Side-chain edits in a minibinder against a Ligilactobacillus MerR family regulator

The surface this binder covers is mostly helical, a patch of methionine, leucine and aromatic side chains with charged residues around it. It belongs to a MerR family transcriptional regulator from Ligilactobacillus, and the 91-residue minibinder meets it mainly through its first two helices.

Target sequence: MDKLKMGDNLRIGIGDMSKMTGVSSRQLRYWEQKGYIKAMNEEEGGARKYGLGSMYKIFAIKHFLDEGYTLAKAVEKAELHRKEGILLHRVFRTLIKGIELTDETEIKGRVDLGTADSYHVYGVVDEKGTRIELEKE

Starting binder: SNKLSLYEFFTAFGAIVALLIAVQELNGDDEESKRLKEKAIQAAHKIMQAASKPNNLERVKKILRKYIKEFREDGLEELAEKLEIKLEMLN

Predicted structure:
């Protein structure tokens, strides 16, 4: 949560956003006009700035455009992708019951995912890779 | 597949956010500050380009390794550390 607070104050100008993304300033203004992205309104009539949410959307739209989708479809996929991310966050925030590191150097261990049908469910990372393991109650 | 998973995409985006925070904080008028700002913008651009190419996860990881080293050499330890966290999350 504290890292997200740092990102909440992020303000990136349209010029730097354009350089970073390869999306021209004209295209970014067009996306804004179409309602696909939203600039943060600053008090003076200075350059447009973008916050974290719009930066994510610009990144996602550009990603799908590079995969060959039309702009309208890329926007649709970017919005779906954003919603999927929110769902994933909700799962992590509420489902995970505990974390046990068994190797701090290689970052291996298991994550307690709770109980389903008389089984304890774990996500395990070790030498064999990542997998689900079940233990009877 | 050659596509980033949802989680890998968010992790790559997190690296881009760390770079943009650095861009915002590098507000000096001296040539070194301008050079470092442009390097951070270029790193973000390369990560975005890599996400759309075959073998994109390994390309993103390679870019992160490169810029982590360079930013440490430049004295931007906090930025390098943030990027290293994202790289570890992709391993």
């Amino acid at each position: 949560m504290d890292k997200l607070k740092m990102g909440d104050n992020l303000r990136i100008g349209i010029g730097d956003m354009s350089k970073m993304t390869g999306v021209s300033s004209r295209q970014l203004r067009y996306w804004e006009q179409k309602g696909y992205i939203k600039a943060m309104n600053e008090e003076e009539g200075g350059a447009r700035k973008y916050g974290l949410g719009s930066m994510y959307k610009i990144f996602a739209i550009k990603h799908f455009l590079d995969e060959g989708y039309t702009l309208a479809k890329a926007v649709e996929k970017a919005e779906l992708h954003r919603k999927e991310g929110i769902l994933l966050h909700r799962v992590f925030r509420t489902l995970i019951k505990g974390i046990e590191l068994t190797d701090e150097t290689e970052i291996k261990g298991r994550v307690d995912l709770g109980t389903a049908d008389s089984y304890h469910v774990y996500g395990v990372v070790d030498e064999k890779g990542t997998r689900i393991e079940l233990e009877k109650e | 597949s050659n596509k980033l998973s949802l989680y890998e995409f968010f992790t790559a985006f997190g690296a881009i956010v760390a770079l943009l925070i650095a861009v915002q904080e590098l507000n000096g008028d001296d040539e070194e500050s301008k050079r470092l700002k442009e390097k951070a913008i270029q790193a973000a651009h390369k990560i975005m380009q890599a996400a759309s190419k075959p073998n994109n996860l390994e390309r993103v990881k390679k870019i992160l390794r490169k810029y982590i080293k360079e930013f440490r050499e430049d004295g931007l330890e906090e930025l390098a550390e943030k990027l290293e966290i994202k790289l570890e999350m992709l391993n």

All structures and outcomes here are computed predictions, untested by experiment. Each candidate is built on and compared with the current lead, initially the starting binder. Edits are always in the binder, and target residues are labelled as such.

Our calculations indicate that Ala44Tyr strongly disfavors complex formation. Ala44, on helix 2, rests against target Met20, and with tyrosine no reliable bound arrangement emerges. A ring probably cannot fit where the methyl group sits.

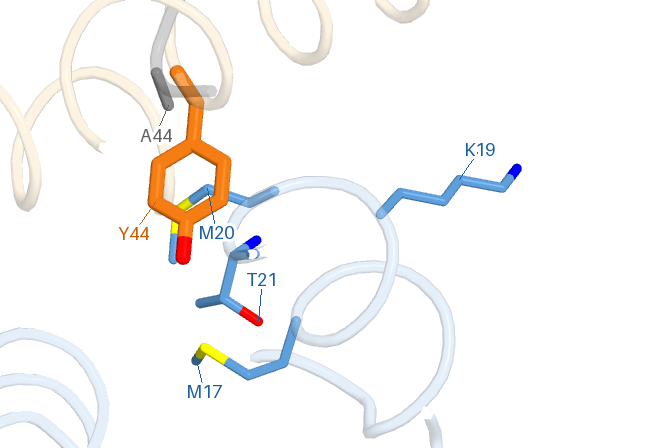
Ala44Tyr laid onto the earlier pose near target Met20 and Thr21, with the old side chain gray, the new one orange and target residues blue. These views use one predicted model apiece and draw its polar contacts as dashes; the discussion ignores those that don't recur across predictions.

Consider Phe9Leu, which sharply lowers predicted affinity. Phe9 reaches from helix 1 to target Tyr56, Phe59, Ala60, His63 and His81, whereas the leucine variant cannot be placed with confidence. In this background, leucine may fit the aromatic pocket poorly.

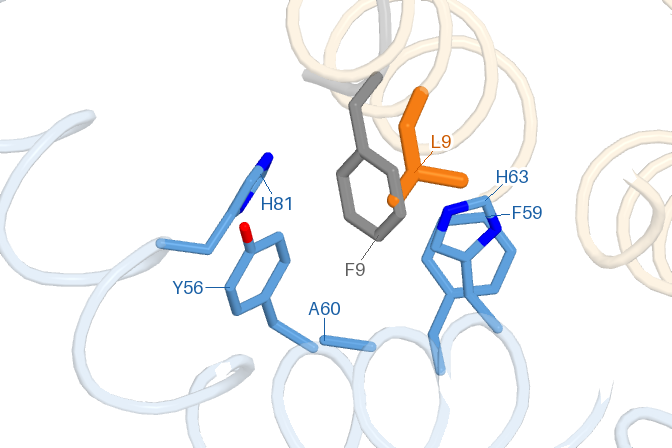
Phe9Leu among target Tyr56, Phe59, Ala60, His63 and His81.

With Gln24Val applied, binding is expected to weaken. Both side chains touch target Leu10 from helix 1, but valine cannot make glutamine's hydrogen bond to the backbone of target Arg11. That loss seems to outweigh contacts gained elsewhere with target Met55 and His63.

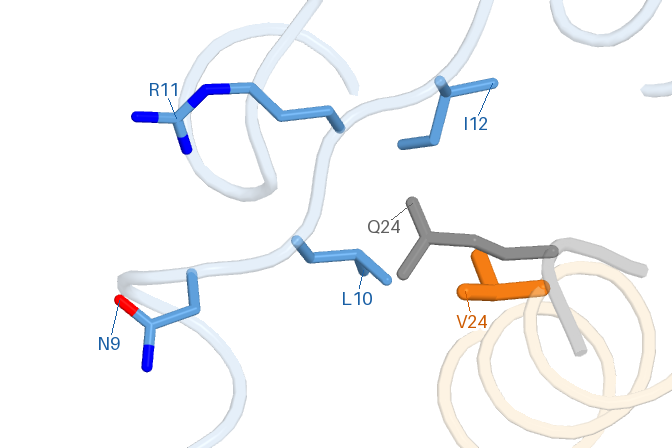
Gln24Val beside target Leu10 and Arg11.

The calculations find Ile16Val roughly neutral toward complex formation. Isoleucine on helix 1 lies against target Phe59, while the shorter valine only grazes target Met55, suggesting that the original contact contributes little.

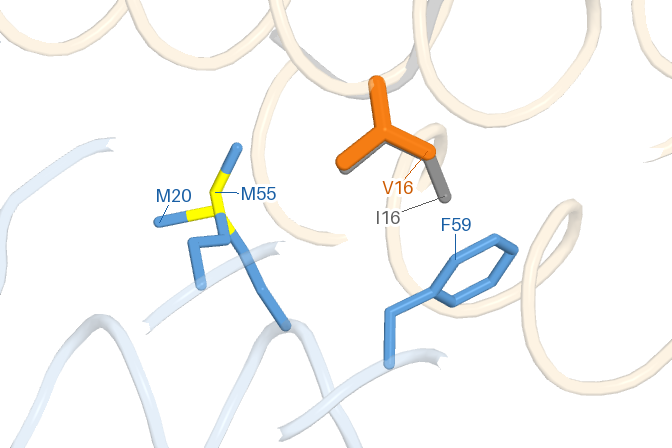
Ile16Val near target Met20, Met55 and Phe59.

Take Ile41Lys, for which modelled affinity falls steeply. Ile41 on helix 2 contacts target Asp16, Lys19 and Met20, and the lysine variant has no dependable docked structure. Placing a positive charge beside the target's lysine and methionine is a plausible cause.

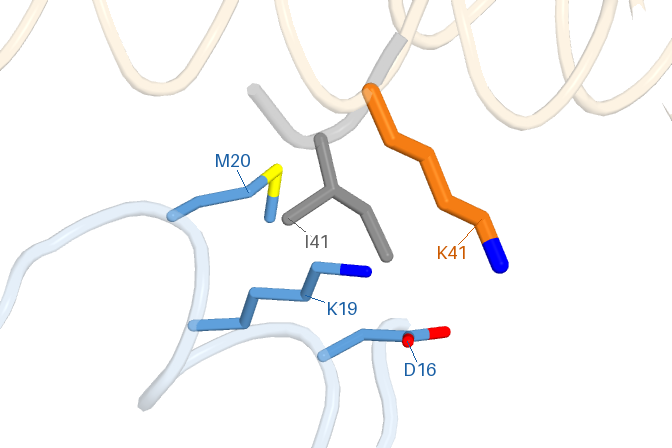
Ile41Lys facing target Asp16, Lys19 and Met20.

With Phe10Asp, predicted binding is enhanced, and this becomes the current lead. The helix 1 phenylalanine touches target Tyr56 and Gly85; aspartate stays against the tyrosine and hydrogen-bonds to it. A polar group may suit this spot, even though binder Ser52 loses its hydrogen bond to target Asp66.

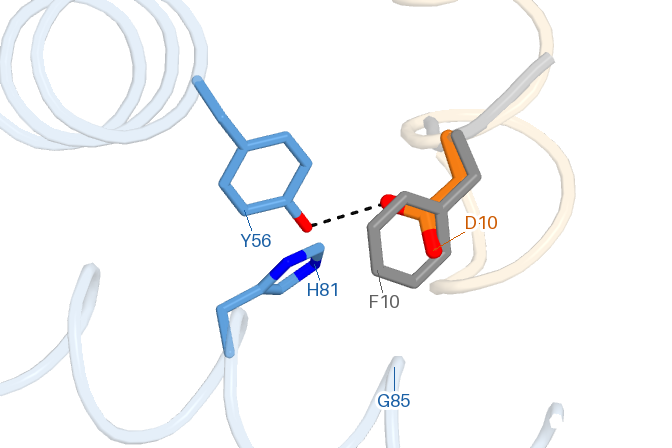
Phe10Asp with target Tyr56, His81 and Gly85.

Our calculations indicate that Ala44Phe heavily disfavors the complex. Alanine's fit against target Met20 again gives way to an uncertain binding mode. Since phenylalanine lacks tyrosine's hydroxyl, bulk is the likely problem in both.

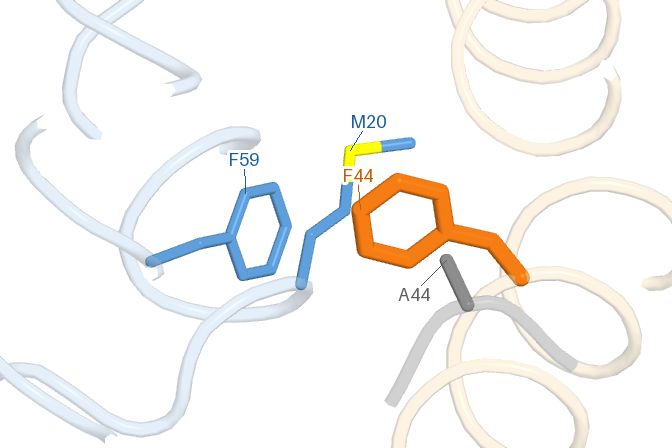
Ala44Phe near target Met20 and Phe59.

Consider Phe13Ser: predicted affinity hardly moves, and the edit is not kept. The helix 1 ring spans target Leu52, Met55, Tyr56 and Phe59, of which serine retains only Tyr56. Shifts nearby may compensate, as binder Val17 reaches target Tyr56 and binder Leu20 reaches target Phe59.

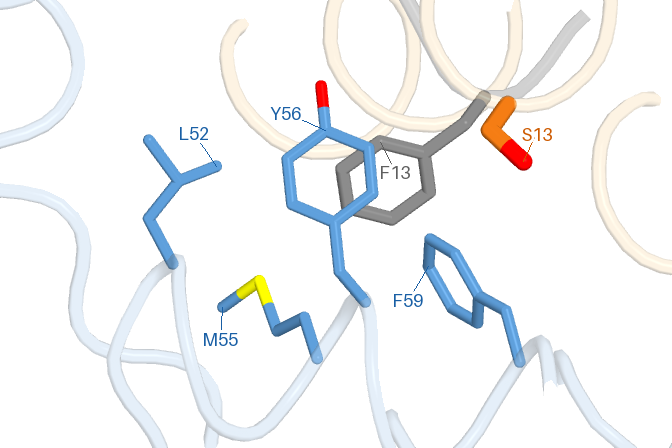
Phe13Ser against target Leu52, Met55, Tyr56 and Phe59.

With Leu6Thr/Ala51Tyr applied, modelled binding is maintained, so the current lead stands. On helix 1, threonine gives up leucine's contacts with target Gly85 and Leu88 but hydrogen-bonds to target Glu84. On helix 2, tyrosine leans on target His63, which alanine only brushes. The edits could be individually neutral or could cancel.

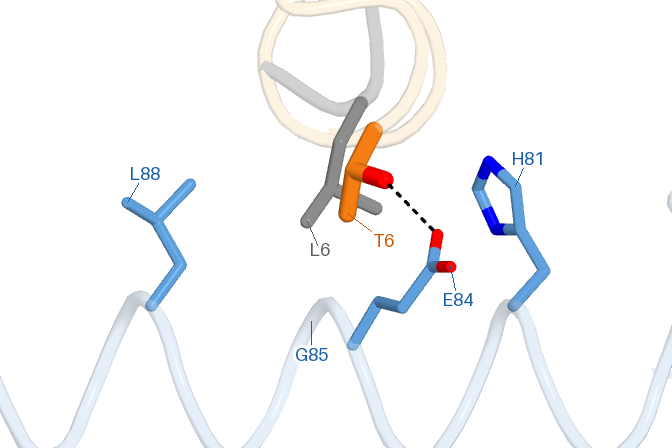
Leu6Thr beside target His81, Glu84, Gly85 and Leu88.

By our calculations, Ile16Phe favors complex formation, and it is carried forward. Isoleucine contacts only target Phe59, while the ring also reaches target Met20 and Thr21. It probably fills largely nonpolar space that isoleucine and valine leave open. Binder Val23 also gains contact with target Asp16 and Met20.

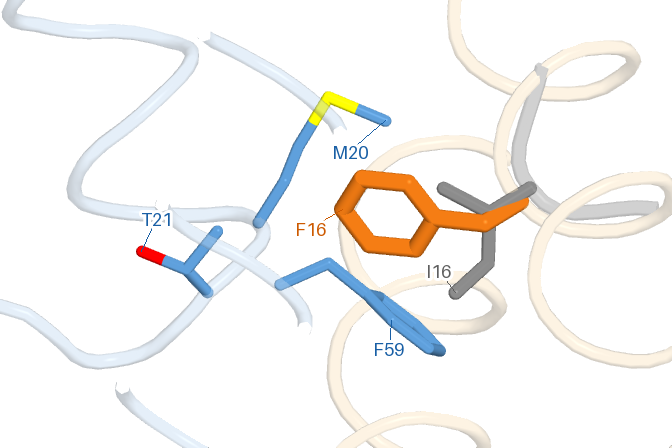
Ile16Phe among target Met20, Thr21 and Phe59.

Take Ala51Met/Lys82Met, which raises predicted affinity and becomes the current lead. The long, flexible Met51 settles against target Phe59 and His63, where alanine scarcely reaches the histidine. On helix 4, Lys82 skims target Met6, while Met82 makes no lasting target contact. The contacts point toward position 51, but neither edit is tested alone.

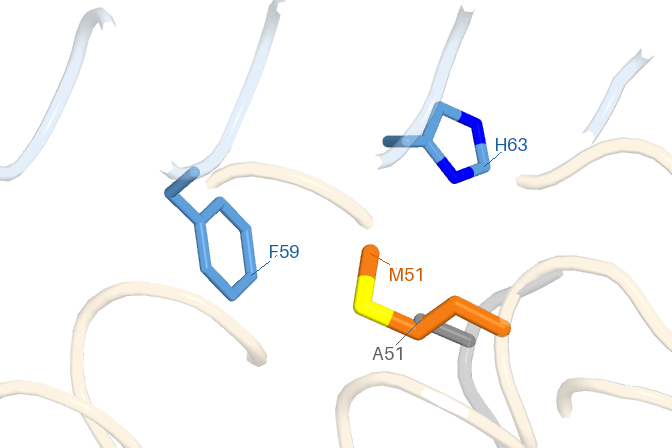
Ala51Met next to target Phe59 and His63.

With Glu25Ala, binding is expected to be greatly reduced. Glu25 on helix 1 only brushes target Lys3, Leu4 and Met6, and alanine has no steady partner. Elsewhere, binder His45 loses its backbone hydrogen bond with target Met20, and binder Met48 leaves target His63. These changes do not readily explain so large a drop.

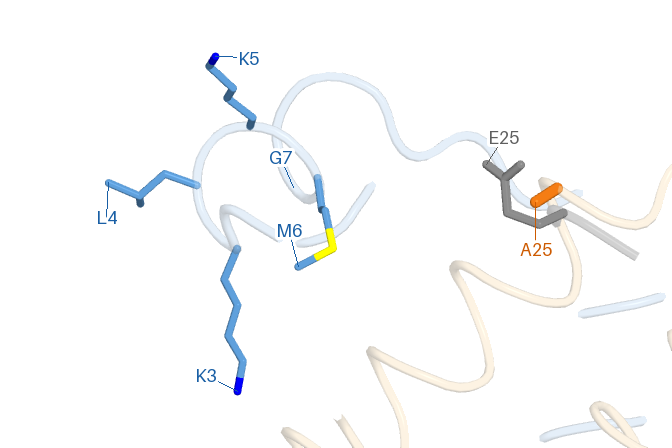
Glu25Ala near target Lys3, Leu4 and Met6.

The calculations show His45Asn strongly disfavoring the complex. His45 on helix 2 lies against target Met20, and their backbones share a hydrogen bond. Asparagine bonds to the backbone of target Lys19 instead, which apparently cannot replace that hold on the methionine.

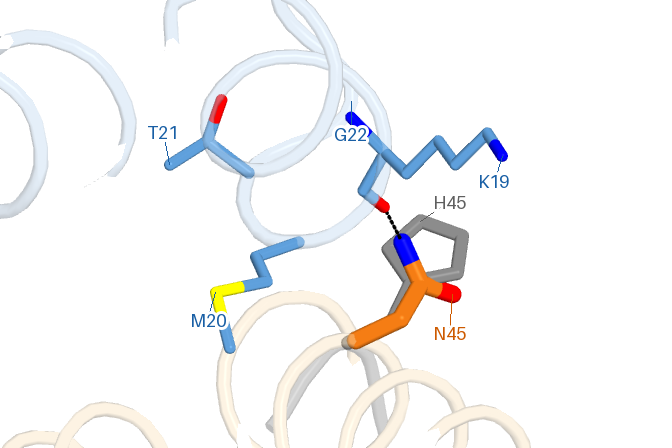
His45Asn alongside target Lys19, Met20, Thr21 and Gly22.

Consider Leu20Ala, which raises computed affinity and joins the current lead. Leucine on helix 1 contacts target Ile12, Met20 and Met55; alanine contacts target Leu10, Ile12 and Met55. Binder Phe16 now reaches target Met55 too, so trimming its neighbor may let the ring seat better.

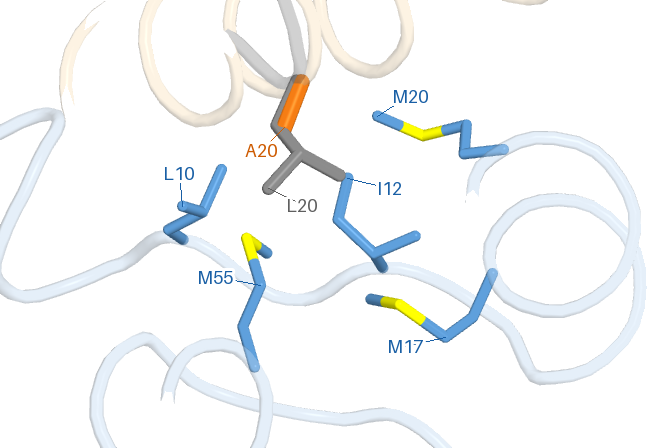
Leu20Ala among target Leu10, Ile12, Met20 and Met55.

With Val23Asn/Met51Thr applied, predicted binding holds level, and neither edit is kept. Val23 on helix 1 touches target Asp16, and asparagine hydrogen-bonds to it. Threonine exchanges methionine's packing against target Phe59 and His63 for a hydrogen bond to the histidine. Taken together, the polar contacts seem about as useful as the packing they replace.

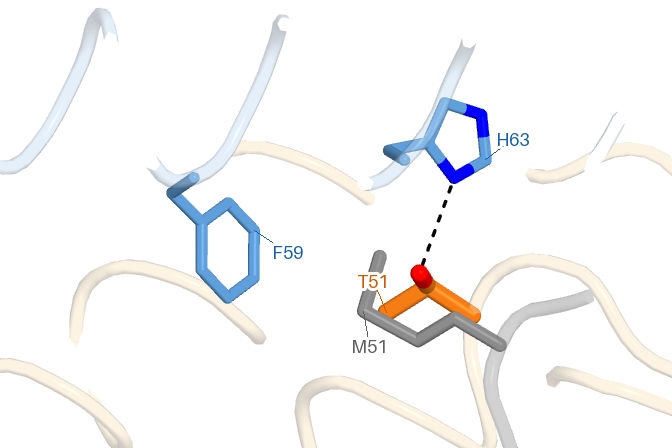
Met51Thr beside target Phe59 and His63.

Our calculations rate Phe9Val/Phe16Ile about neutral, leaving the current lead in place. Val9 retains only target His63 and His81, and Ile16 only target Phe59. Binder Phe13 shifts toward target Ala60 and His63, and binder Asp10 hydrogen-bonds to target His81. This may compensate, though the contacts do not fully explain why both rings can go after mattering earlier.

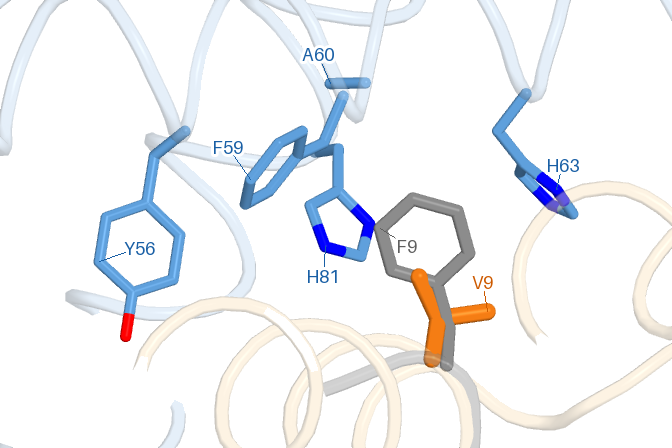
Phe9Val with target Tyr56, Phe59, Ala60, His63 and His81.

Take Glu25Thr, which leaves predicted affinity about the same and is not adopted. Glutamate grazes target Met6, while threonine rests against target Lys3. The negative charge therefore seems dispensable, despite the result with alanine.

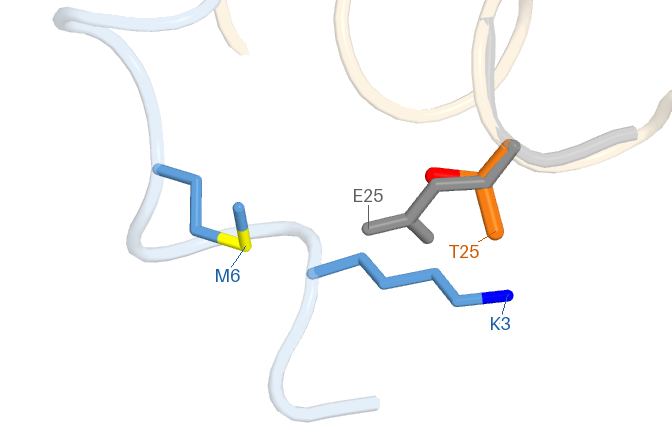
Glu25Thr near target Lys3 and Met6.

The best design overall carries Phe10Asp/Ile16Phe/Leu20Ala/Ala51Met/Lys82Met and is predicted to bind far better than the starting binder.

Final binder: SNKLSLYEFDTAFGAFVALAIAVQELNGDDEESKRLKEKAIQAAHKIMQAMSKPNNLERVKKILRKYIKEFREDGLEELAEMLEIKLEMLN

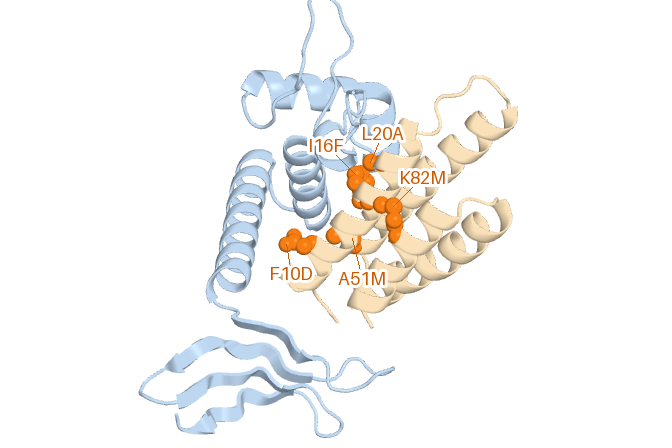
The final complex, with the target pale blue, the binder pale orange and side chains that differ from the start as orange spheres.

Against this target, the predictions favor a largely nonpolar binder face over target Met20, Met55, Phe59 and His63. On binder helix 1, that means Phe16 paired with a small Ala20, along with Phe9, whose replacement is tolerated only as valine alongside Phe16Ile in a later background. Polar side chains are favored at binder Asp10 and at Gln24, which bonds to a target loop backbone. Position 13 accepts serine, and position 25 takes glutamate or threonine.

On binder helix 2, the predictions favor Ile41, Ala44 and His45 around target Met20, with Met51 favored in combination with Met82. They argue against an aromatic ring at binder position 44, lysine at 41, asparagine at 45, leucine at 9, valine at 24 and alanine at 25.